Mutations in a minibinder directed at a bacterial macro domain-containing protein

The target is a bacterial macro domain-containing protein, and the sequence used here may cover just one of its domains.

Target sequence: MGIYIELNNFEVPKNLLFLKAEVKYGAPNYKKMIDELKKHHEMTNEKIAYLLPMAGASGVADWARGVTPKYEVGEAFIELWKALTDKTNQDIPRVKYWRV

Starting minibinder, 91 residues: PSLEEEIRRALDEAADEMEASIRRIKSKDDRDRAFLVLSMIRSSRSLRRRVHLGQLYVVSYGGLDPEFARRLREKLAVLEAMVDEWEAQQQ

Predicted structure:
Amino acid sequence: MGIYIELNNFEVPKNLLFLKAEVKYGAPNYKKMIDELKKHHEMTNEKIAYLLPMAGASGVADWARGVTPKYEVGEAFIELWKALTDKTNQDIPRVKYWRV
Amino acid sequence: PSLEEEIRRALDEAADEMEASIRRIKSKDDRDRAFLVLSMIRSSRSLRRRVHLGQLYVVSYGGLDPEFARRLREKLAVLEAMVDEWEAQQQ
């Protein structure tokens, strides 16, 4: 009863539906994360790939150009990024779908 | 013992178990890469970073010893919660 009532009282404007899909909660921006590691944490595509044995340096380069890594490799990369930057999941830069 | 000492002891214990698991890996290349992550864990001063590196280990190398990986993942979940509590006490 309560959950149903709350859902019925919540009208979702079309622009709010767009906001729910907005980049704040989108996929990790691997290009930005890789750039950060290379610029500030002395990494290279080869060093990153060595720490992620499920990937080669060409795979890391592909992610930097916009290819999405597979789930397991992406998860491992995110853990590496957190370890090297001392940042949290909330700090992960995200891909934006809309520019408002 | 303090919460920090409990966390540190548990992470050291996990690192020792990780080393034993790594030494049973047959591929030299896999052992060398896994040892690099272990070395990063042991040289890290940050309890939080050790937990993250442990999680990296599970995702990257867990398939090489699935039984150990399962136990390590469970232990890391507990340790992450303990680190959360310890960091809250520092505020």
């Amino acid at each position: 009863m309560g959950i149903y009532i709350e859902l019925n009282n919540f009208e979702v404007p079309k622009n709010l539906l767009f906001l729910k899909a907005e980049v704040k909660y989108g996929a990790p921006n691997y290009k930005k994360m890789i750039d950060e590691l290379k610029k500030h944490h002395e990494m290279t595509n080869e060093k990153i790939a060595y720490l992620l044995p499920m990937a080669g340096a060409s795979g890391v380069a592909d992610w930097a150009r916009g290819v999405t890594p597979k789930y397991e490799v992406g998860e491992a990369f995110i853990e590496l990024w957190k370890a090297l930057t001392d940042k949290t999941n909330q700090d992960i830069p995200r891909v934006k779908y809309w520019r408002v | 013992p303090s919460l920090e000492e409990e966390i540190r002891r548990a992470l050291d214990e996990a690192a020792d178990e990780m080393e034993a698991s790594i030494r049973r890996i047959k591929s030299k290349d896999d052992r060398d890469r896994a040892f690099l992550v272990l070395s990063m864990i042991r040289s890290s001063r940050s309890l939080r970073r050790r937990v993250h590196l442990g999680q990296l280990y599970v995702v990257s190398y867990g398939g090489l010893d699935p039984e150990f990986a399962r136990r390590l993942r469970e232990k890391l979940a507990v340790l992450e919660a303990m680190v959360d509590e310890w960091e809250a006490q520092q505020q």

The site spans two stretches of the target, Ala49 to Met54 and Glu75 to Thr88, each running from a helix into a loop. All structures and outcomes here are model predictions, so experiments could show different effects on binding. Each mutant is made from the best binder so far, called the template, and is compared with it. Mutated positions always belong to the binder.

The first mutant combines histidine 52 to arginine with glycine 63 to lysine, both in helix 3, and scores above the starting design. The starting design cannot be placed reliably on the target, so there are no earlier contacts to compare. Arg52 hydrogen bonds to the backbone of target Lys82 and Lys87 and rests against Ala83, while Lys63 only grazes target Glu72. Arginine suits the end of a helix, where backbone carbonyls are free to accept hydrogen bonds, but this mutant alone cannot separate the two mutations. Both enter the template.

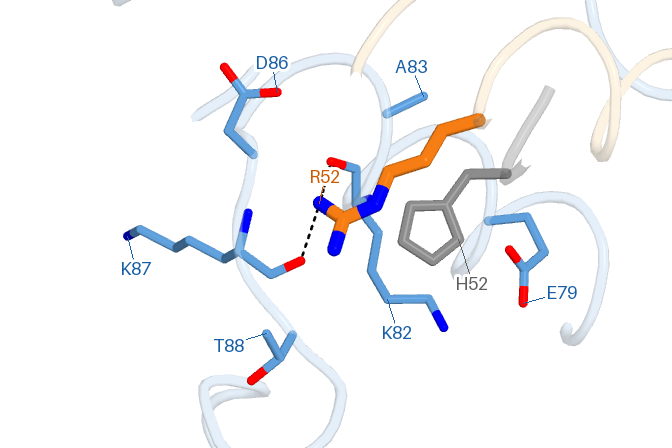
Histidine 52 to arginine, with the old side chain in gray, the new one in orange and target residues, including Lys82, Ala83 and Lys87, in blue. Throughout, dashed lines are the polar contacts of just the one model drawn; the discussion ignores those that don't recur across predictions.

Leucine 56 to phenylalanine, in helix 3, scores far above the template. Leucine lies against target Ala76, Glu79 and Leu80. Phenylalanine keeps these contacts and also reaches target Leu51 and Leu52, suggesting that its ring fills a hydrophobic space between the two stretches of the site. Nearby, binder Tyr61 gains a hydrogen bond to the target Leu51 backbone and takes over from binder Ser60 in contacting target Pro53. Phe56 is carried forward.

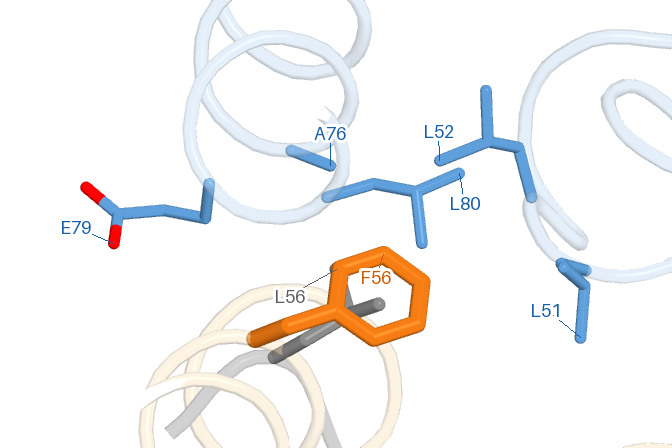
Leucine 56 to phenylalanine, with target Leu51, Leu52, Ala76, Glu79 and Leu80.

Methionine 40 to glutamate, in helix 2, scores far below the template. Methionine packs against target Leu51, whereas glutamate finds no lasting partner, and binder Arg49 loses its hydrogen bond to the target Ala83 backbone. A carboxylate prefers water and is probably a poor cover for this nonpolar surface.

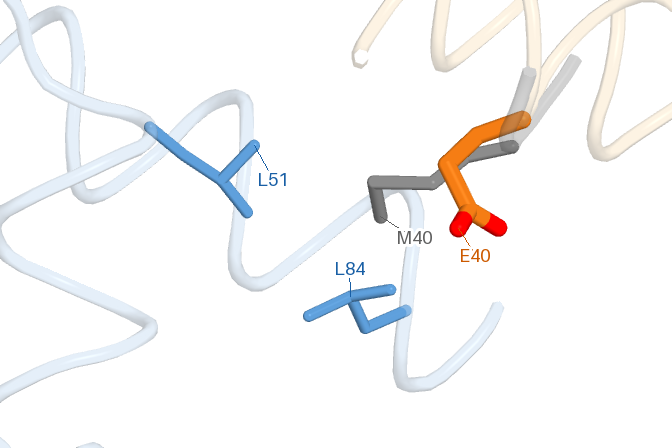
Methionine 40 to glutamate, with target Leu51 and Leu84.

Changing arginine 33 to methionine, also in helix 2, gives a mutant that scores far below the template. Both side chains lie against target Tyr50, so the contacts do not explain the drop. Arginine's charge or its ability to donate hydrogen bonds may matter here.

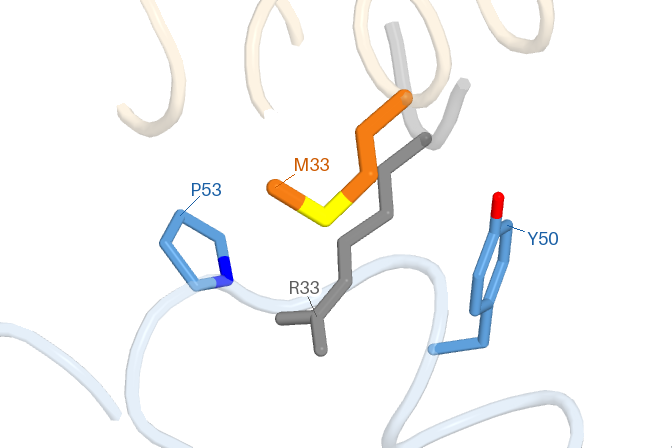
Arginine 33 to methionine, with target Tyr50 and Pro53.

Phenylalanine 56 to isoleucine scores far below the template. Of the ring's target partners, isoleucine retains only Leu80, and the binder shifts on the site. New contacts form from binder Val37 and Ser60 to target Leu51, and from binder Met40 to target Met43. However, binder Leu36 leaves target Leu51, and binder Arg52 loses its hydrogen bonds to the backbone of target Asp86 and Lys87. The shorter, branched side chain seems unable to hold the binder in the same position.

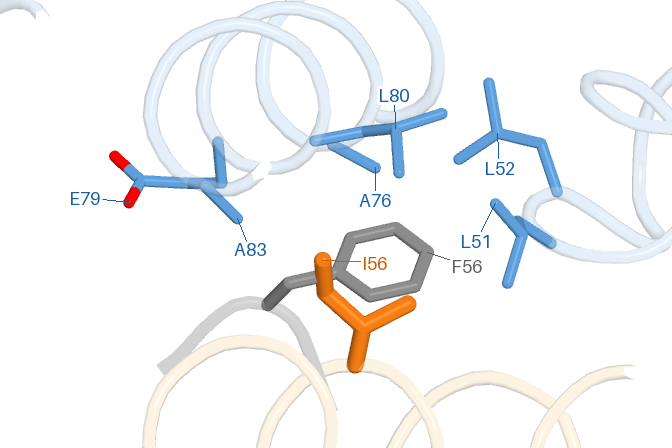
Phenylalanine 56 to isoleucine, with target Leu51, Leu52, Ala76, Glu79, Leu80 and Ala83.

With aspartate 30 to leucine, in helix 2, the mutant scores above the template. Aspartate has no persistent contact with the target, while leucine settles against the nonpolar ring of target Pro53. Binder Arg33 also gains hydrogen bonds to the backbone of target Ala49 and Tyr50, so the benefit may come partly from seating helix 2 better. Leu30 joins the template.

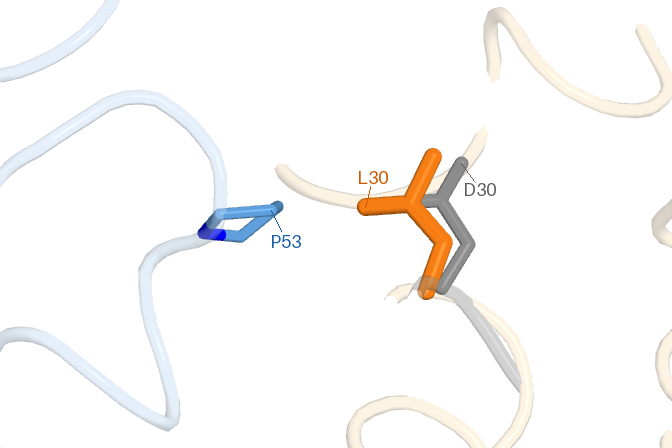
Aspartate 30 to leucine, with target Pro53.

Arginine 52 to tyrosine scores below the template. Tyrosine preserves the packing against target Lys82 and Ala83 but makes none of arginine's hydrogen bonds to the backbone of target Lys82, Asp86 and Lys87. Packing appears to supply only part of what this position contributes.

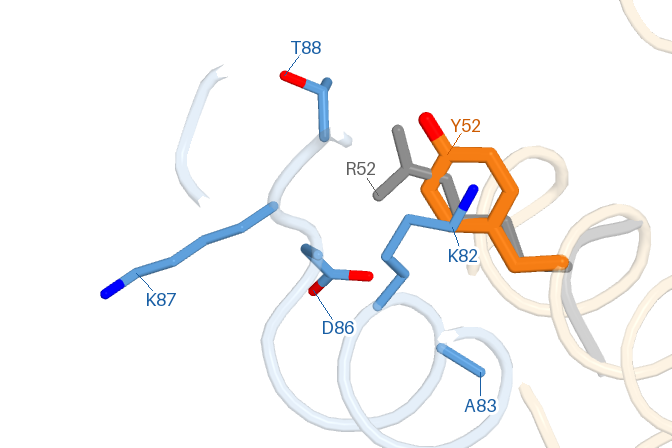
Arginine 52 to tyrosine, with target Lys82, Ala83, Asp86, Lys87 and Thr88.

A double mutant in helix 3, arginine 49 to aspartate with glutamine 55 to methionine, scores far below the template. Arg49 forms a salt bridge with target Asp86 and hydrogen bonds to the backbone of target Ala83 and Leu84. Aspartate gives these up and puts a negative charge beside that same Asp86. Met55 packs against target Glu79, which glutamine only brushes, and binder Arg52 loses its bond to the target Lys82 backbone. The charge reversal is the likelier cause, although neither mutation is tested alone.

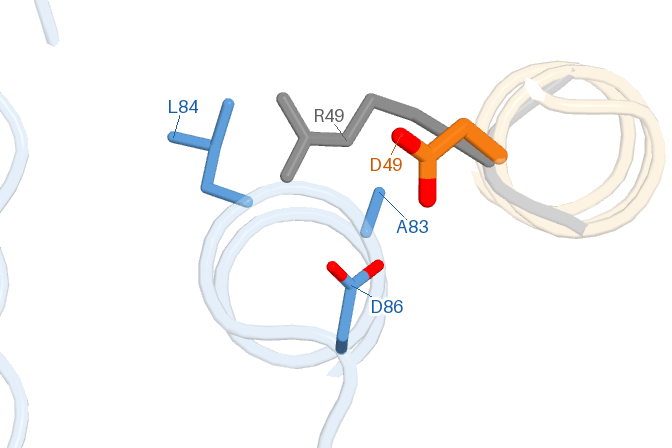
Arginine 49 to aspartate, with target Ala83, Leu84 and Asp86.

The mutant carrying arginine 52 to isoleucine scores far below the template. Isoleucine still touches target Lys82 and Ala83, but its side chain cannot donate hydrogen bonds to the target backbone. Binder Arg49 also loses its bond to target Leu84, and binder Val59 loses contact with target Glu79. These wider losses may be why isoleucine costs more than tyrosine.

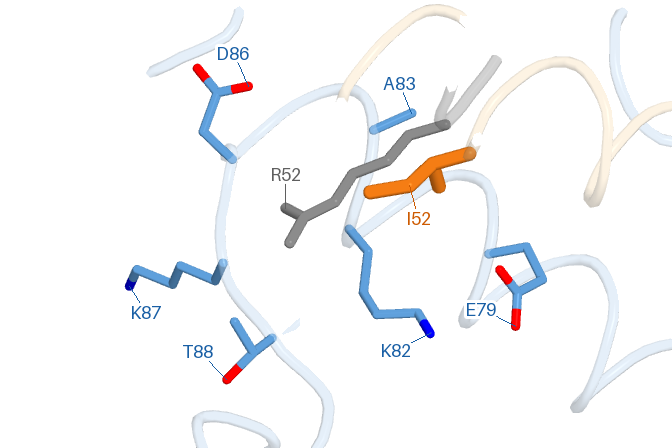
Arginine 52 to isoleucine, with target residues including Lys82, Ala83, Asp86 and Lys87.

Valine 59 to tyrosine, in helix 3, scores below the template. Either residue sits against target Glu75, Ala76 and Glu79, and the mutant adds packing between binder Arg52 and target Asp86. The larger ring finds no new partner, but the contacts give no clear reason for the decline.

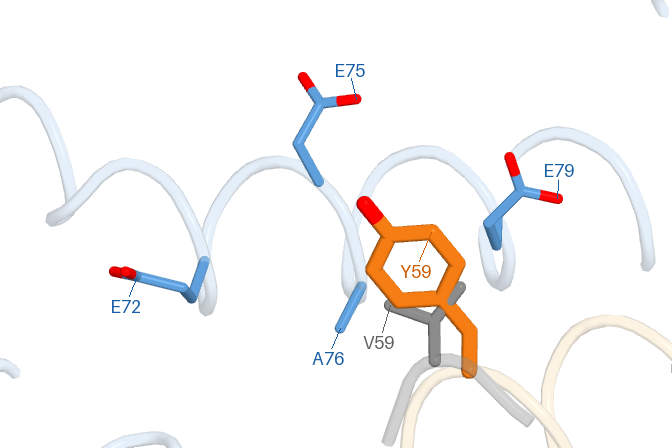
Valine 59 to tyrosine, with target Glu72, Glu75, Ala76 and Glu79.

Together, leucine 30 to methionine and phenylalanine 56 to valine score far below the template. Met30 keeps the contact with target Pro53. Val56 retains target Glu79 and Leu80 but no longer reaches Leu51, Leu52 or Ala76. Binder Ser60 picks up target Pro53, while binder Val59 leaves target Glu79 and binder Tyr61 loses its bond to the target Leu51 backbone. Removal of the ring is the more plausible cause, in line with isoleucine at position 56, though a cost from Met30 cannot be excluded.

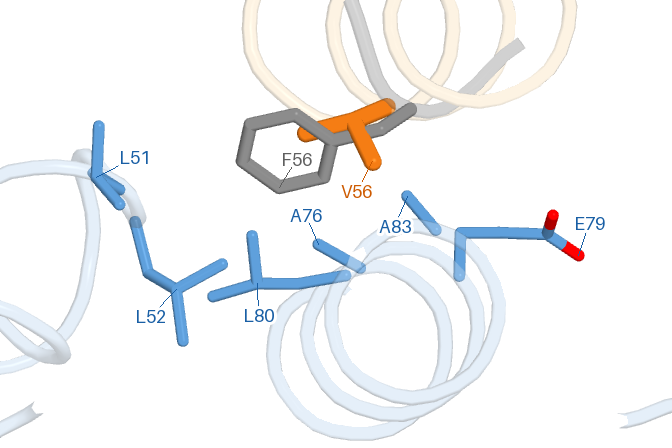
Phenylalanine 56 to valine, with target residues including Leu51, Leu52, Ala76, Glu79 and Leu80.

Glutamate 67 to arginine, in helix 4, scores about level with the template and is not adopted. Neither side chain engages the target consistently, which probably explains why reversing the charge makes so little difference.

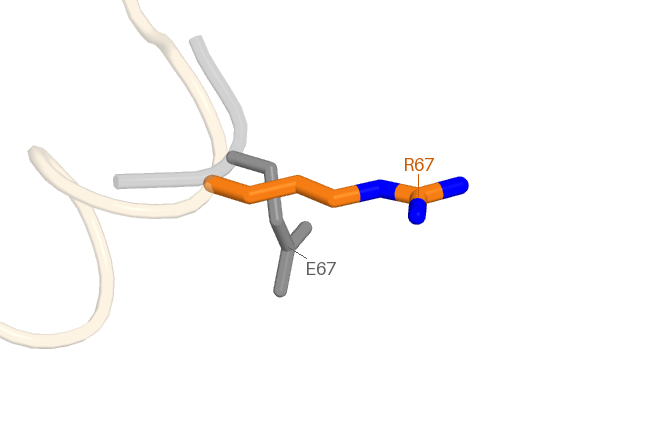
Glutamate 67 to arginine, with no target residue near enough to be drawn.

Arginine 52 to histidine, which restores the starting residue, scores far below the template. Histidine keeps only the contact with target Ala83 and is probably too short to reach the backbone groups that arginine bonds to. Because binder Lys63 stays in place, this mutant isolates the value of Arg52 in the current template.

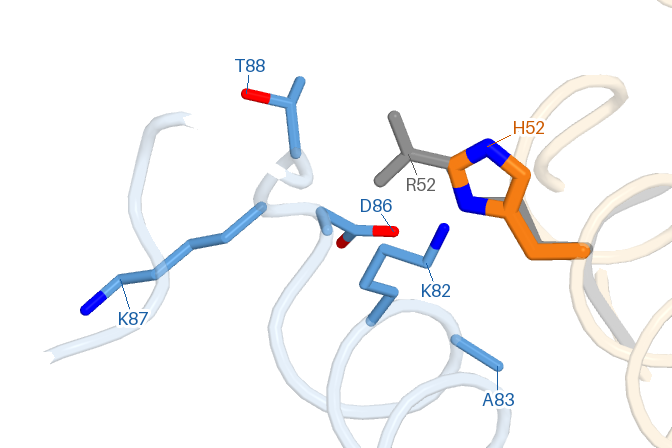
Arginine 52 to histidine, with target Lys82, Ala83, Asp86, Lys87 and Thr88.

Phenylalanine 56 to isoleucine, now made in the template containing Leu30, again scores far below it. Isoleucine meets target Leu51, Leu80 and Ala83 but loses Leu52, Ala76 and Glu79, and the binder moves once more. Binder Val37 and Ser60 gain contacts with target Leu51, and binder Tyr61 bonds to the target Tyr50 backbone. In exchange, binder Arg33 loses its bonds to target Ala49 and Tyr50, and binder Leu36 comes off target Leu51. Leu30 evidently does not make up for the missing ring.

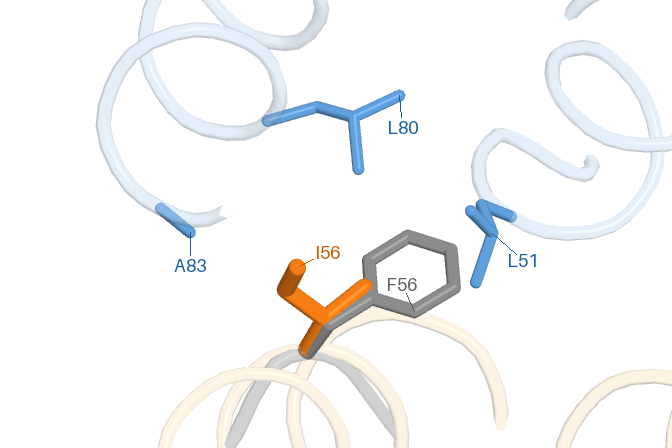
Phenylalanine 56 to isoleucine, with the old binder laid onto the new pose and target Leu51, Leu80 and Ala83 drawn.

Pairing glutamine 55 to glutamate with serine 60 to methionine, both in helix 3, yields a mutant that scores far below the template. Glutamine makes only slight contact with target Glu79, and glutamate brings a like charge close to it. Met60 presses against target Leu52, Pro53, Met54 and Ala76, all of which serine merely skims, and binder Arg33 gains contact with target Pro53. Charge repulsion, crowding by methionine or both could be responsible.

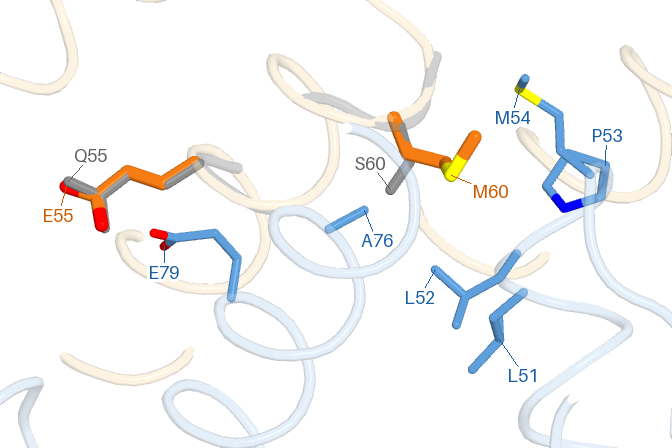
Serine 60 to methionine and glutamine 55 to glutamate, with target residues including Leu52, Pro53, Met54, Ala76 and Glu79.

Serine 60 to methionine on its own scores below the template. Methionine makes the same added contacts, and binder Arg33 again meets target Pro53 but here loses its bond to the target Ala49 backbone. More contact is therefore not always favorable, perhaps because the extra bulk disturbs neighboring interactions. The larger drop of the preceding double mutant points to a further cost from Glu55, consistent with repulsion by target Glu79.

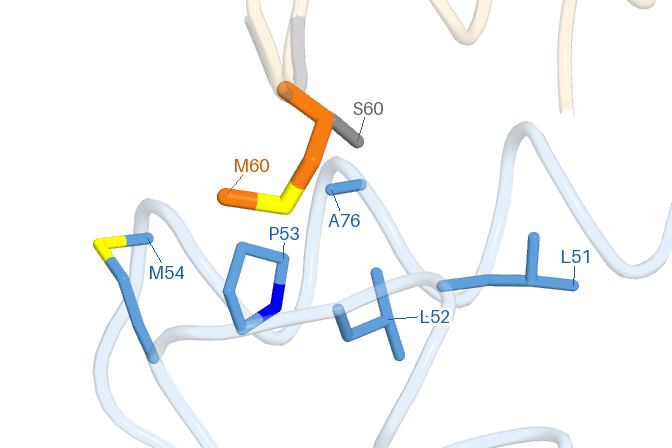
Serine 60 to methionine, with target Leu51, Leu52, Pro53, Met54 and Ala76.

Aspartate 32 to isoleucine in helix 2, combined with glutamine 55 to lysine, scores below the template. Before and after, position 32 scarcely reaches target Tyr50 and position 55 scarcely reaches target Glu79, so lysine forms no salt bridge. Binder Arg52 gains packing with target Asp86 but loses its bond to target Lys82. Binder Arg33 loses its bond to target Ala49, and binder Val59 parts from target Glu79. These indirect losses may account for the result, but cannot be assigned to either mutation.

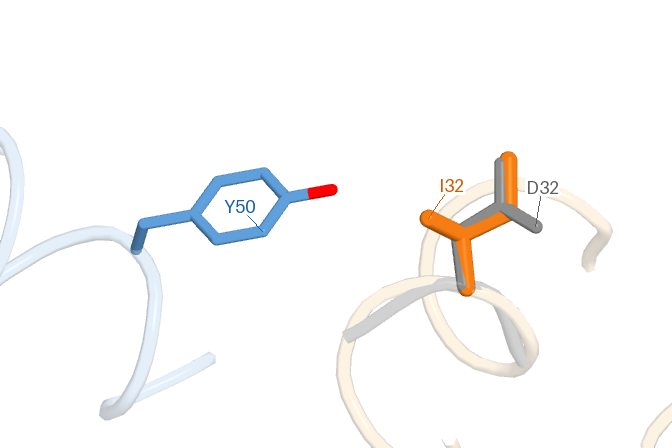
Aspartate 32 to isoleucine, with target Tyr50.

The mutant with valine 37 to glutamate in helix 2 and tyrosine 61 to asparagine in helix 3 scores far below the template. Position 37 stays at the fringe of target Leu51, while Asn61 loses both tyrosine's bond to that residue's backbone and its packing against target Pro53. Hydrogen bonds also disappear from binder Arg33 to target Ala49 and Tyr50, and from binder Arg49 to target Ala83. Losing the tyrosine is a plausible cause, but a new charge near a target leucine could also contribute.

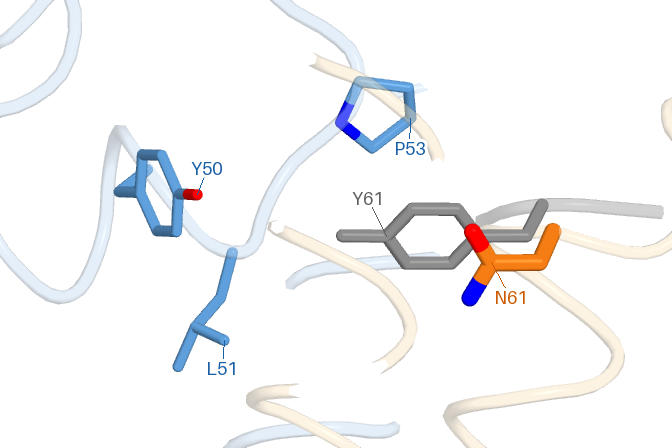
Tyrosine 61 to asparagine, with target Tyr50, Leu51 and Pro53.

The best design overall carries aspartate 30 to leucine, histidine 52 to arginine, leucine 56 to phenylalanine and glycine 63 to lysine. It scores far above the starting design, and its interface is predicted with confidence.

Final sequence: PSLEEEIRRALDEAADEMEASIRRIKSKDLRDRAFLVLSMIRSSRSLRRRVRLGQFYVVSYGKLDPEFARRLREKLAVLEAMVDEWEAQQQ

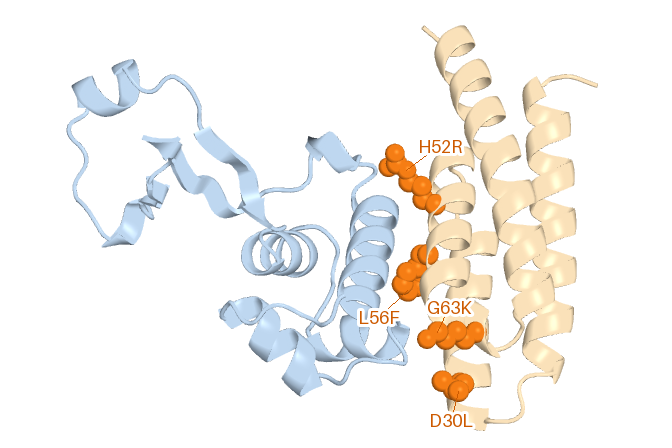
The whole final complex, with the target in pale blue, the binder in pale orange and the side chains that differ from the start as orange spheres.

Against this target, the predictions favor a hydrophobic center flanked by hydrogen bonds to the target backbone. At the center, binder position 56 prefers phenylalanine, which spans from target Leu51 and Leu52 to the helix bearing Ala76 and Leu80, over the aliphatic residues tried. Around it, nonpolar binder residues cover the site: Leu30 on target Pro53, Leu36 and Met40 on target Leu51, Leu53 on target Ala83, and a compact Val59 near target Ala76. Binder Tyr61 supplies both a ring for target Pro53 and a hydrogen bond to the target Leu51 backbone.

At the flanks, the predictions favor long, positively charged hydrogen bond donors, with binder Arg33 facing target Ala49 and Tyr50, and binder Arg49 and Arg52 facing the helix end and loop from target Lys82 to Lys87. They disfavor replacing these arginines, adding bulk at binder positions 59 and 60, and placing acidic side chains near target Leu51, Glu79 or Asp86, although the evidence at binder positions 49, 55 and 61 comes only from double mutants.